Recognition of a Cas2 surface by an antibody Fv

The surface covered by this antibody joined a helix, rich in arginine but also exposing aliphatic side chains, to a neighbouring strand and a phenylalanine-bearing loop. It belonged to the CRISPR-associated endoribonuclease Cas2 of Thermoprotei. Binding was never measured; all structures and outcomes here were computed predictions.

Target sequence: MVKIIVVFDVLEEYREVRDELRRYLKDRGGFFRQYSVYEVDLPEREVSSFLRGIHRIIRKGAGRVEVLFPCSRCYSGIVEFDTYDSFSESVL

Starting Fv: VH: QVQLQETGGGLVQPGGSMKISCVTSGFSFGISLISWVRQSPGKGLEWVAEIRTFSNVSTTYYAPSVKGRFTVSRDDSQNMVYLQMNNLRAEDTGIYYCAQENFELWAFAYWGQGTTVTVSS VL: DIVLTQTPLTLPVSPGQRATISCRASQSLNEEQAEFFNWYQQKPGQPPKLLVHAASNLASGVPARFSGSGSGTDFTLTIHPVEPEDFATYYCQQLGSDSSTFGGGTKLEIK

Modelled complex:
């Protein structure tokens, strides 16, 4: 299995392309990390066709997609700062 | 900036073995699609083998004509790809290129200069 | 595996004329597969050079006298007008999911 992180940004006038990309990622077992960031795990033999599919979708609009292939050490070293709970509490 | 250079070709007898190398630079070696393509006067270009690497996961693919006789491998510490050729036949004679697939074009955009392998008695 | 058959094997033309090189796939390529259909030029003593990718897109620096087209089983590379520097061997290629296939080549020769 190859771990893949997909980061994308698509101009609002092409929101249908963004929605197609999101659906494409979800159909392949992608799960939401944060807005415009998805994580997907695929067998190696599927990765080339996966990248070809991303390219086919994004070329219909105007945007950018970055695809990361972190090693296990790099992935386990991701540092998160999550303040959503702090914001919800402060609204109180 | 992407550069590939083959080394290690030469003369070998039928049934013999040879290992050729591809030194790579100018791209992330940990994320790469590198193929071996050979060329002979009678056959033109023939894709031989590929190693695909996505981070620490590599998979290899082979043409039917070489499957079971050839093995592609890599050395991350030296940015090298190897082709081990066993049980060589006269039809394996040719110029061997290493080539990198470009993710933007989905084509072999970068090629080495080639190394010659001659299988002859 | 997909087999690519190029015709003709040799193509004599005079500078200024049109050259048309054909590549036929052994089975019909859908739109996705055609995005991975490429053409290369090779001059003696040099490695191949990418000319066309995705069946019809010119690679960077390739003159507009080159054009690629085709779908299904039939693909063509056209050179019009042929210039003296275009005399070389041309190869078609299809990049598969677990393999790659080249055509047999077409040598463009001065008539």
């Amino acid at each position: 299995m190859v771990k893949i992180i997909v980061v994308f940004d698509v101009l609002e006038e092409y929101r249908e392309v963004r929605d197609e990309l999101r659906r494409y990622l979800k159909d392949r077992g992608g799960f939401f990390r944060q807005y415009s960031v998805y994580e997907v795990d695929l067998p190696e033999r599927e990765v080339s066709s996966f990248l070809r599919g991303i390219h086919r979708i994004i070329r219909k609009g105007a945007g950018r997609v970055e695809v990361l292939f972190p090693c296990s050490r790099c992935y386990s070293g991701i540092v998160e700062f999550d303040t959503y709970d702090s914001f919800s509490e402060s609204v109180l | 900036q992407v550069q590939l250079q083959e080394t290690g070709g030469g003369l070998v007898q039928p049934g013999g073995s040879m290992k050729i190398s591809c030194v790579t630079s100018g791209f992330s070696f940990g994320i790469s699609l590198i193929s071996w393509v050979r060329q002979s006067p009678g056959k033109g270009l023939e894709w031989v083998a590929e190693i695909r690497t996505f981070s620490n996961v590599s998979t290899t693919y082979y043409a039917p004509s070489v499957k079971g006789r050839f093995t592609v491998s890599r050395d991350d510490s030296q940015n090298m790809v190897y082709l081990q050729m066993n049980n060589l036949r006269a039809e394996d004679t040719g110029i061997y290129y290493c080539a990198q697939e470009n993710f933007e074009l989905w084509a072999f955009a970068y090629w080495g200069q080639g190394t010659t392998v001659t299988v002859s008695s | 595996d997909i087999v690519l058959t190029q015709t003709p094997l040799t193509l004599p033309v005079s500078p200024g004329q049109r050259a048309t090189i054909s590549c036929r796939a052994s089975q019909s390529l859908n739109e996705e597969q055609a995005e991975f259909f490429n053409w290369y030029q090779q001059k003696p003593g040099q490695p191949p050079k990418l000319l066309v990718h995705a069946a019809s897109n010119l690679a960077s620096g390739v003159p507009a006298r080159f054009s690629g087209s085709g779908s299904g089983t039939d693909f063509t590379l056209t050179i019009h007008p042929v210039e003296p520097e275009d005399f070389a061997t041309y190869y078609c290629q299809q990049l598969g999911s677990d393999s790659s296939t080249f055509g047999g080549g077409t040598k463009l020769e001065i008539k």

Binder residues are labelled heavy or light and numbered sequentially along each chain. Initially, heavy Ile31, Phe54 and Ser55 gathered around target Phe69, while heavy Phe103 and Trp106 covered target Leu51. Heavy Glu101 and light Glu32 and Glu35 formed salt bridges with target arginines. A script chose the substitutions, and each variant was built on and compared with the incumbent, the best design so far.

1. Heavy Arg52 to Tyr with light Phe36 to Leu scored below the starting design. Heavy Arg52 had grazed target Ser48, and light Phe36 had rested against target Arg52. The variant could not be placed reliably on the target, leaving the cause unresolved.

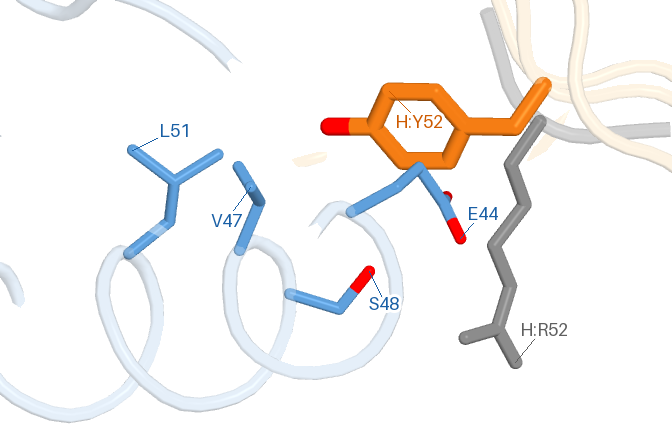
Heavy Arg52 to Tyr, overlaid on the earlier pose near target Glu44, Val47, Ser48 and Leu51, with the old side chain gray, the new orange and the target's residues blue. Here and below, any dashes link polar atoms that lie close in one sampled model; the text goes by what most predictions agree on, which may be fewer bonds.

2. Heavy Arg52 to Gly, heavy Glu101 to Asp and light Phe36 to Ser were together predicted to be deleterious. No dependable complex emerged. Shortening heavy Glu101 and light Phe36 may have withdrawn a salt bridge and a packing surface from target Arg52.

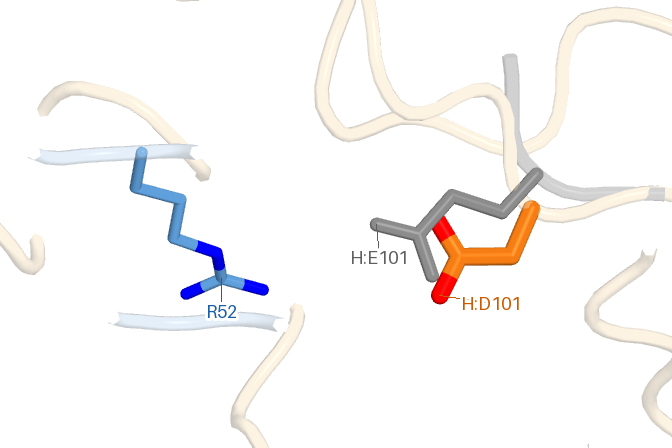
Heavy Glu101 to Asp, overlaid on the earlier pose beside target Arg52.

3. Heavy Arg52 to Leu with light Glu35 to Arg was expected to hurt. Light Glu35 had paired with target Arg56 and Arg59, so reversing its charge plausibly caused repulsion, although the new geometry was uncertain.

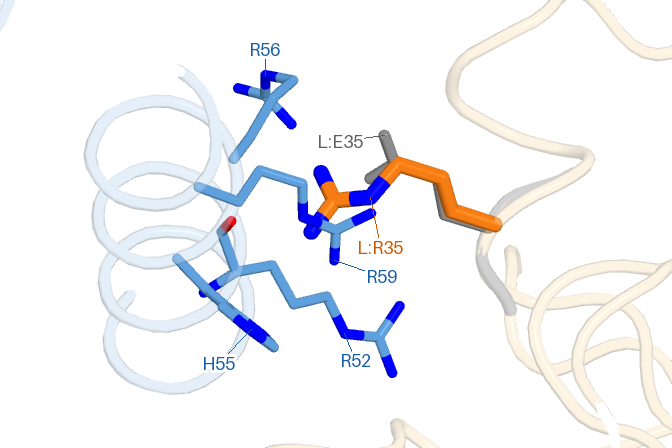
Light Glu35 to Arg, overlaid on the earlier pose near target Arg52, His55, Arg56 and Arg59.

4. Light Phe36 to Thr with light Ser97 to Gln was predicted to be beneficial, and both were carried forward. Threonine preserved the contact with target Arg52. Whereas the serine had lacked a steady partner, the longer glutamine lay against target Arg45 and hydrogen-bonded to its backbone. This may have outweighed the loss of the heavy Glu101 salt bridge, the heavy Trp106 hydrogen bond to target His55 and the heavy Val57 contact with target Glu44.

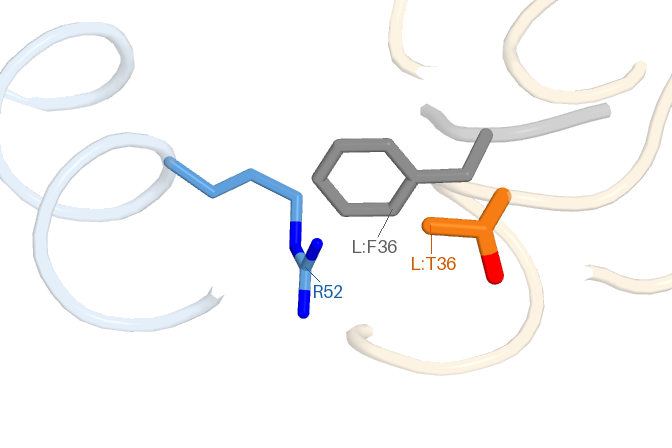
Light Phe36 to Thr beside target Arg52.

5. Heavy Phe54 to Tyr with heavy Asn56 to Asp scored far above the incumbent and replaced it. Tyrosine met the same target residues as phenylalanine: Val2, Glu44, Val47 and Phe69. Aspartate stayed against target Cys71 and added hydrogen bonds to the backbone and side chain of target Ser72. A carboxylate is a good acceptor for amide and hydroxyl donors, which suggests an explanation, but neither substitution was tested alone.

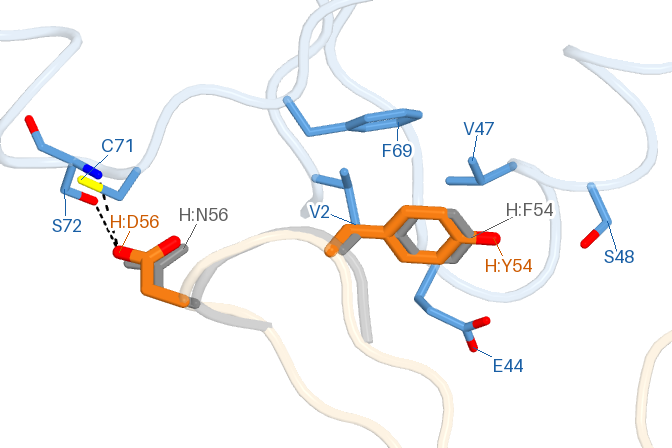
Heavy Phe54 to Tyr and Asn56 to Asp among target Val2, Glu44, Val47, Phe69, Cys71 and Ser72.

6. The variant with heavy Ser55 to Arg, heavy Val57 to Ala and light Thr36 to Leu was expected to be a much weaker binder. It found no convincing orientation. Arginine may have crowded the loop where heavy Ser55 had hydrogen-bonded to the backbone of target Cys71, while alanine offered target Val2 less surface.

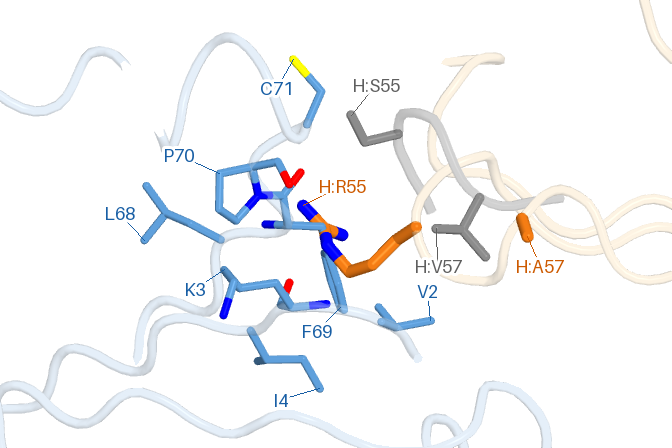
Heavy Ser55 to Arg and Val57 to Ala, overlaid on the earlier pose near target Val2, Phe69, Pro70 and Cys71.

7. Heavy Ser55 to Gly with light Gln97 to Asp scored below the incumbent. Glycine only brushed target Phe69, and aspartate scarcely reached target Arg45 and Arg52. Hydrogen bonds to the backbones of target Cys71 and Arg45 disappeared, and a charge complementary to the arginines apparently did not compensate.

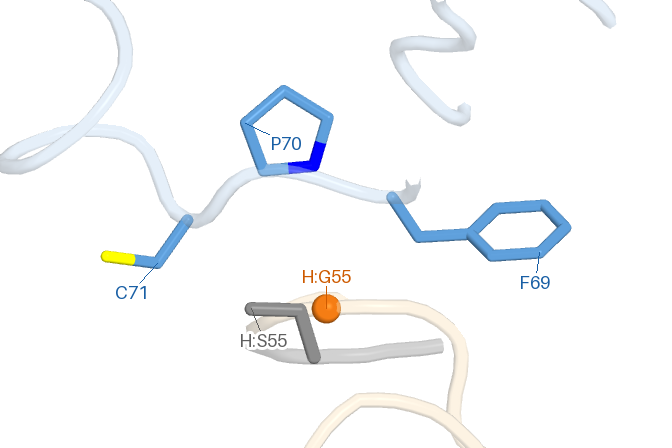
Heavy Ser55 to Gly beside target Phe69, Pro70 and Cys71.

8. Light Glu32 to Gln with light Glu35 to Tyr was predicted to be strongly deleterious. In the incumbent, these glutamates formed salt bridges with target Arg52 and Arg56, respectively. Glutamine merely skimmed target Arg56, while tyrosine leaned on target Arg52 and hydrogen-bonded to target Arg59. Removing both negative charges beside so basic a helix probably cost more than the new contacts returned.

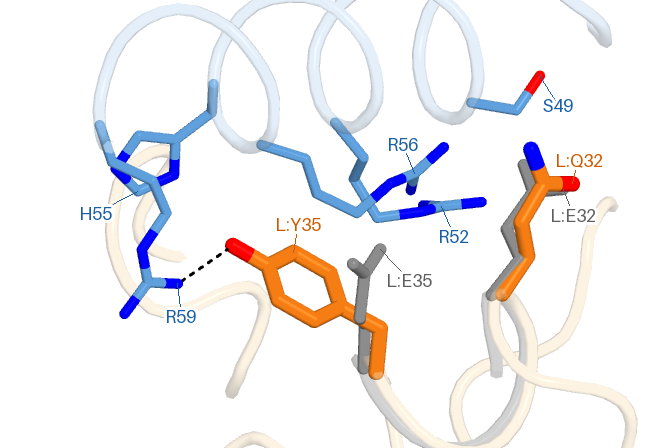
Light Glu35 to Tyr and Glu32 to Gln near target Arg52, His55, Arg56 and Arg59.

9. Heavy Tyr54 to Leu with light Glu32 to Trp was expected to hurt greatly. The pair removed the aromatic ring lying against target Val47 and Phe69 and the carboxylate paired with target Arg52. Either loss could have mattered, and no trustworthy structure distinguished them.

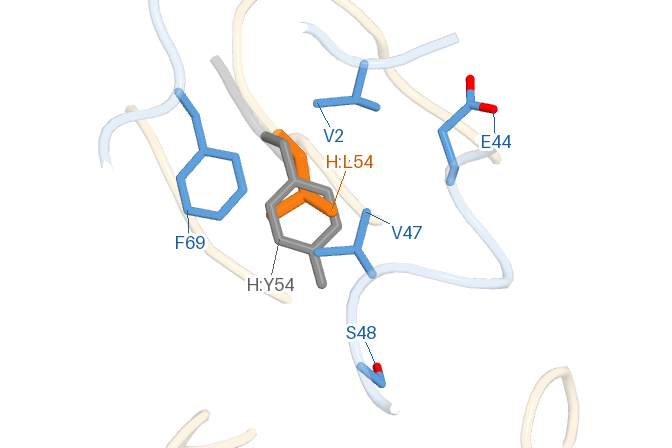
Heavy Tyr54 to Leu among target Val2, Glu44, Val47 and Phe69.

10. With heavy Tyr54 to Ile and heavy Thr59 to Lys, the variant scored far below the incumbent. Heavy Thr59 had touched target Glu44, so lysine might have supplied a salt bridge, but no reliable complex was modelled. A branched aliphatic side chain may have been a poor replacement for the broad ring.

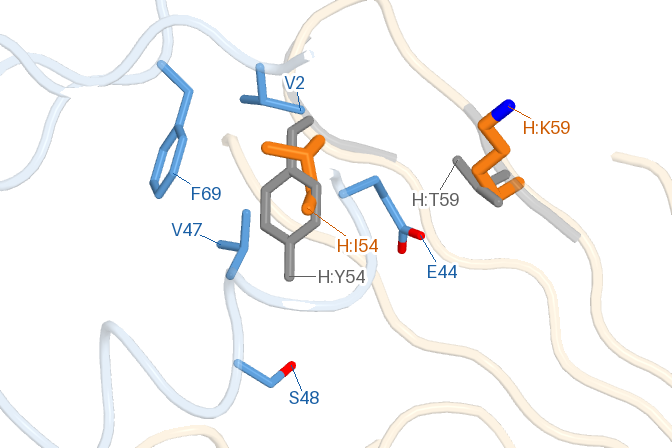
Heavy Tyr54 to Ile and Thr59 to Lys near target Val2, Glu44, Val47 and Phe69.

11. Heavy Arg52 to Trp, heavy Asp56 to Arg and light Glu35 to Met were jointly predicted to be highly deleterious. Heavy Arg52 by now formed a salt bridge with target Glu44, which tryptophan could not reproduce, and arginine could not replace aspartate as an acceptor for target Ser72. The charge facing target Arg56 also went. With the variant's placement uncertain, these remained possible causes only.

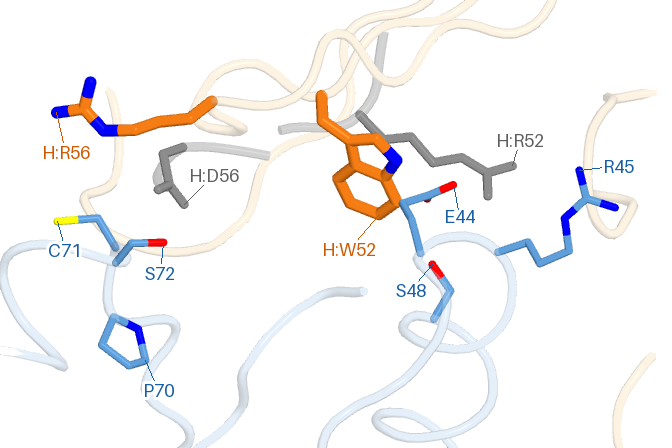
Heavy Arg52 to Trp and Asp56 to Arg, overlaid on the earlier pose near target Glu44, Cys71 and Ser72.

12. Heavy Phe103 to Met with heavy Trp106 to Tyr was expected to give a weaker binder. Methionine hardly reached target Leu51, where phenylalanine had rested. Tyrosine stayed against target Arg52 and hydrogen-bonded to its backbone, but lacked tryptophan's contacts with target Ser48 and Leu51. Poorer coverage of the helix was a likely cause.

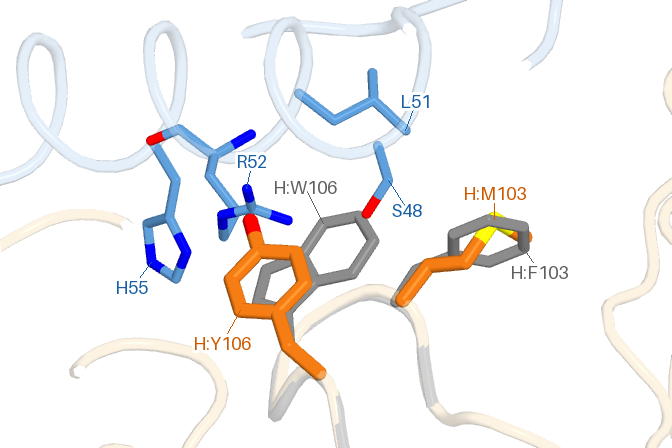
Heavy Trp106 to Tyr and Phe103 to Met against target Ser48, Leu51, Arg52 and His55.

13. Heavy Ser55 to Trp with light Gln97 to Arg scored far below the incumbent. Tryptophan hydrogen-bonded to the target backbone at Phe69 instead of Cys71. Arginine gave up glutamine's hold on target Arg45 for a hydrogen bond to target Ser49. Added bulk and positive charge may have been unfavourable, but the contacts did not explain so large a decline.

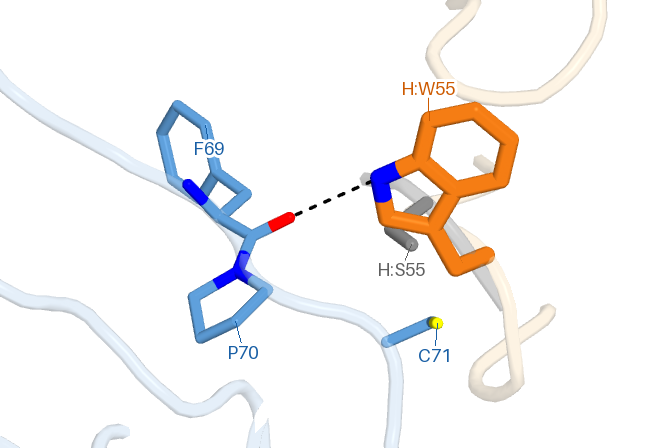
Heavy Ser55 to Trp beside target Phe69, Pro70 and Cys71.

14. Heavy Leu33 to His, heavy Ser58 to Val and light Glu35 to Leu were together expected to help, and the variant became the incumbent. Leucine exchanged the salt bridge to target Arg56 for packing against target Arg52. Histidine only grazed target Glu44 and Ser48, and heavy position 58 remained without a steady partner. Heavy Phe103 lost its packing against target Leu51, and the hydrogen bond from heavy Ser55 shifted along the target backbone from Cys71 to Phe69. These changes gave no clear reason for the gain.

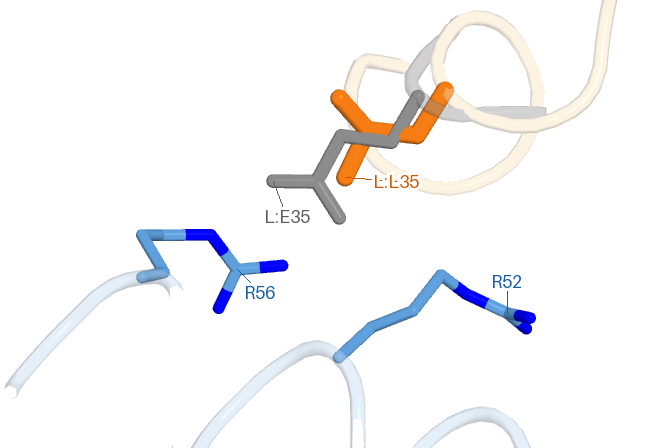
Light Glu35 to Leu near target Arg52 and Arg56.

15. Heavy Arg52 to Asp with light Asp98 to Gln was predicted to be severely deleterious. Glutamine gained a contact with target Arg45, but the salt bridge to target Glu44 vanished, and heavy Tyr54 and Tyr61 also lost hold of that glutamate. Repulsion between carboxylates may have disrupted the whole cluster.

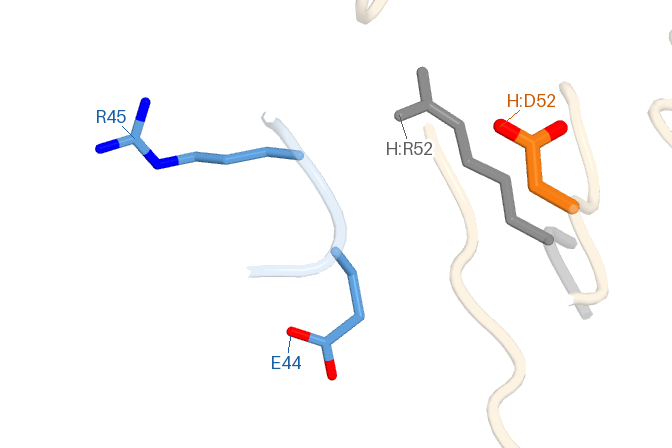
Heavy Arg52 to Asp near target Glu44 and Arg45.

16. Light Glu32 to Tyr, light Leu35 to Met and light Asp98 to Tyr together scored below the incumbent. The new side chains lay against target Arg45, Arg52 and Arg56, and heavy Glu101 replaced light Glu32 as the salt-bridge partner of target Arg52. However, heavy Arg52 and Tyr54 parted from target Glu44, suggesting that the light chain's new contacts came at the heavy chain's expense.

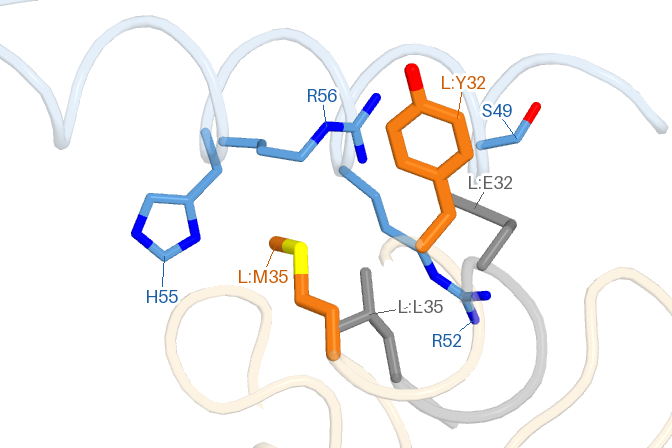
Light Leu35 to Met and Glu32 to Tyr near target Ser49, Arg52, His55 and Arg56.

17. Combining heavy Arg52 to Pro, heavy Tyr54 to Leu and heavy Ser55 to Thr was expected to yield a far weaker binder. The partner of target Glu44 and the ring against target Phe69 were removed together, and proline may have distorted the binder's loop. No credible arrangement emerged to confirm this.

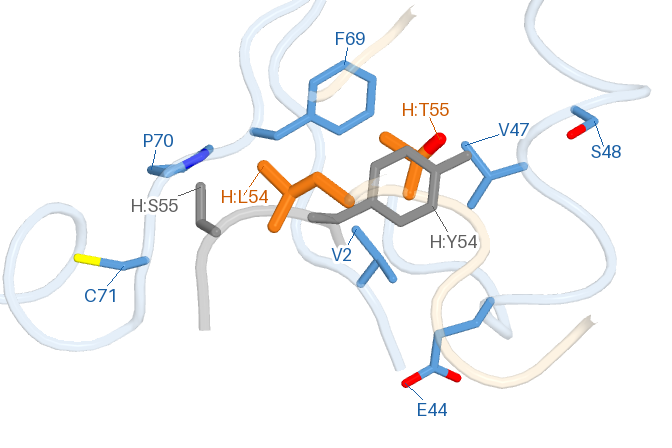
Heavy Tyr54 to Leu and Ser55 to Thr among target Val2, Glu44, Val47, Phe69 and Cys71.

18. Heavy His33 to Leu, heavy Trp106 to Arg and light Gln97 to Ala were expected to hurt severely. The complex was too uncertain to interpret. Arginine presumably brought like charge close to target Arg52, where tryptophan had lain, and alanine lacked the reach and amide that glutamine had offered target Arg45.

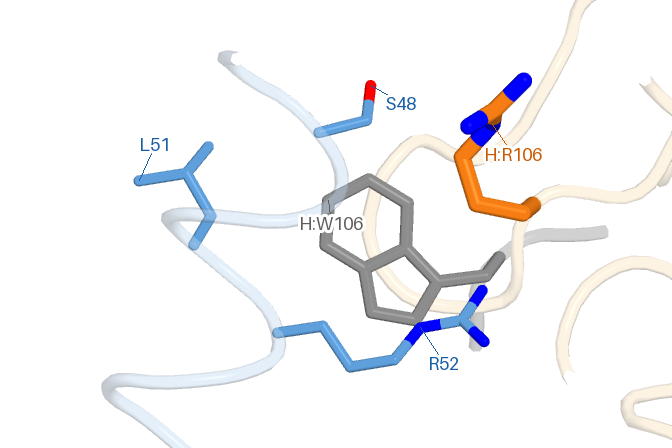
Heavy Trp106 to Arg near target Ser48, Leu51 and Arg52.

Variant 14 was the best overall, scoring far above the start with a confidently predicted interface. It carried heavy Leu33 to His, Phe54 to Tyr, Asn56 to Asp and Ser58 to Val, with light Glu35 to Leu, Phe36 to Thr and Ser97 to Gln.

Final Fv: VH: QVQLQETGGGLVQPGGSMKISCVTSGFSFGISHISWVRQSPGKGLEWVAEIRTYSDVVTTYYAPSVKGRFTVSRDDSQNMVYLQMNNLRAEDTGIYYCAQENFELWAFAYWGQGTTVTVSS VL: DIVLTQTPLTLPVSPGQRATISCRASQSLNEEQALTFNWYQQKPGQPPKLLVHAASNLASGVPARFSGSGSGTDFTLTIHPVEPEDFATYYCQQLGQDSSTFGGGTKLEIK

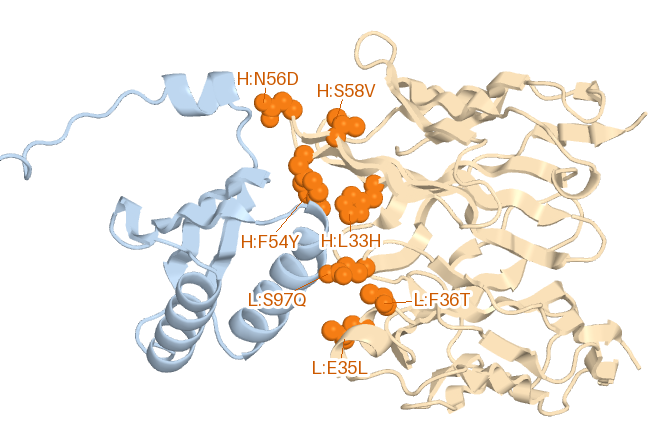
The final complex, with the target pale blue, the binder pale orange and side chains differing from the start as orange spheres.

Because substitutions always came in groups, preferences at single positions remained inferences. In the heavy chain, the predictions favoured an aromatic Tyr54 against target Val2, Val47 and Phe69, with Ile31 and Val57 adding nonpolar contact. They favoured a small polar heavy Ser55 and an acceptor, heavy Asp56, along the target loop from Phe69 to Ser72. A positive heavy Arg52, supported by heavy Thr59 and Tyr61, suited target Glu44, and the broad heavy Trp106 suited the helix around target Leu51.

In the light chain, they favoured an acidic Glu32 paired with target Arg52, Leu35 and Thr36 against that same arginine, and a long neutral Gln97 reaching the backbone of target Arg45. The salt bridge from light position 35 was dispensable. The predictions disfavoured variants that made heavy position 54 aliphatic, replaced heavy Arg52, Ser55 or Trp106, removed the charge of light Glu32, or directed new arginines toward the basic helix.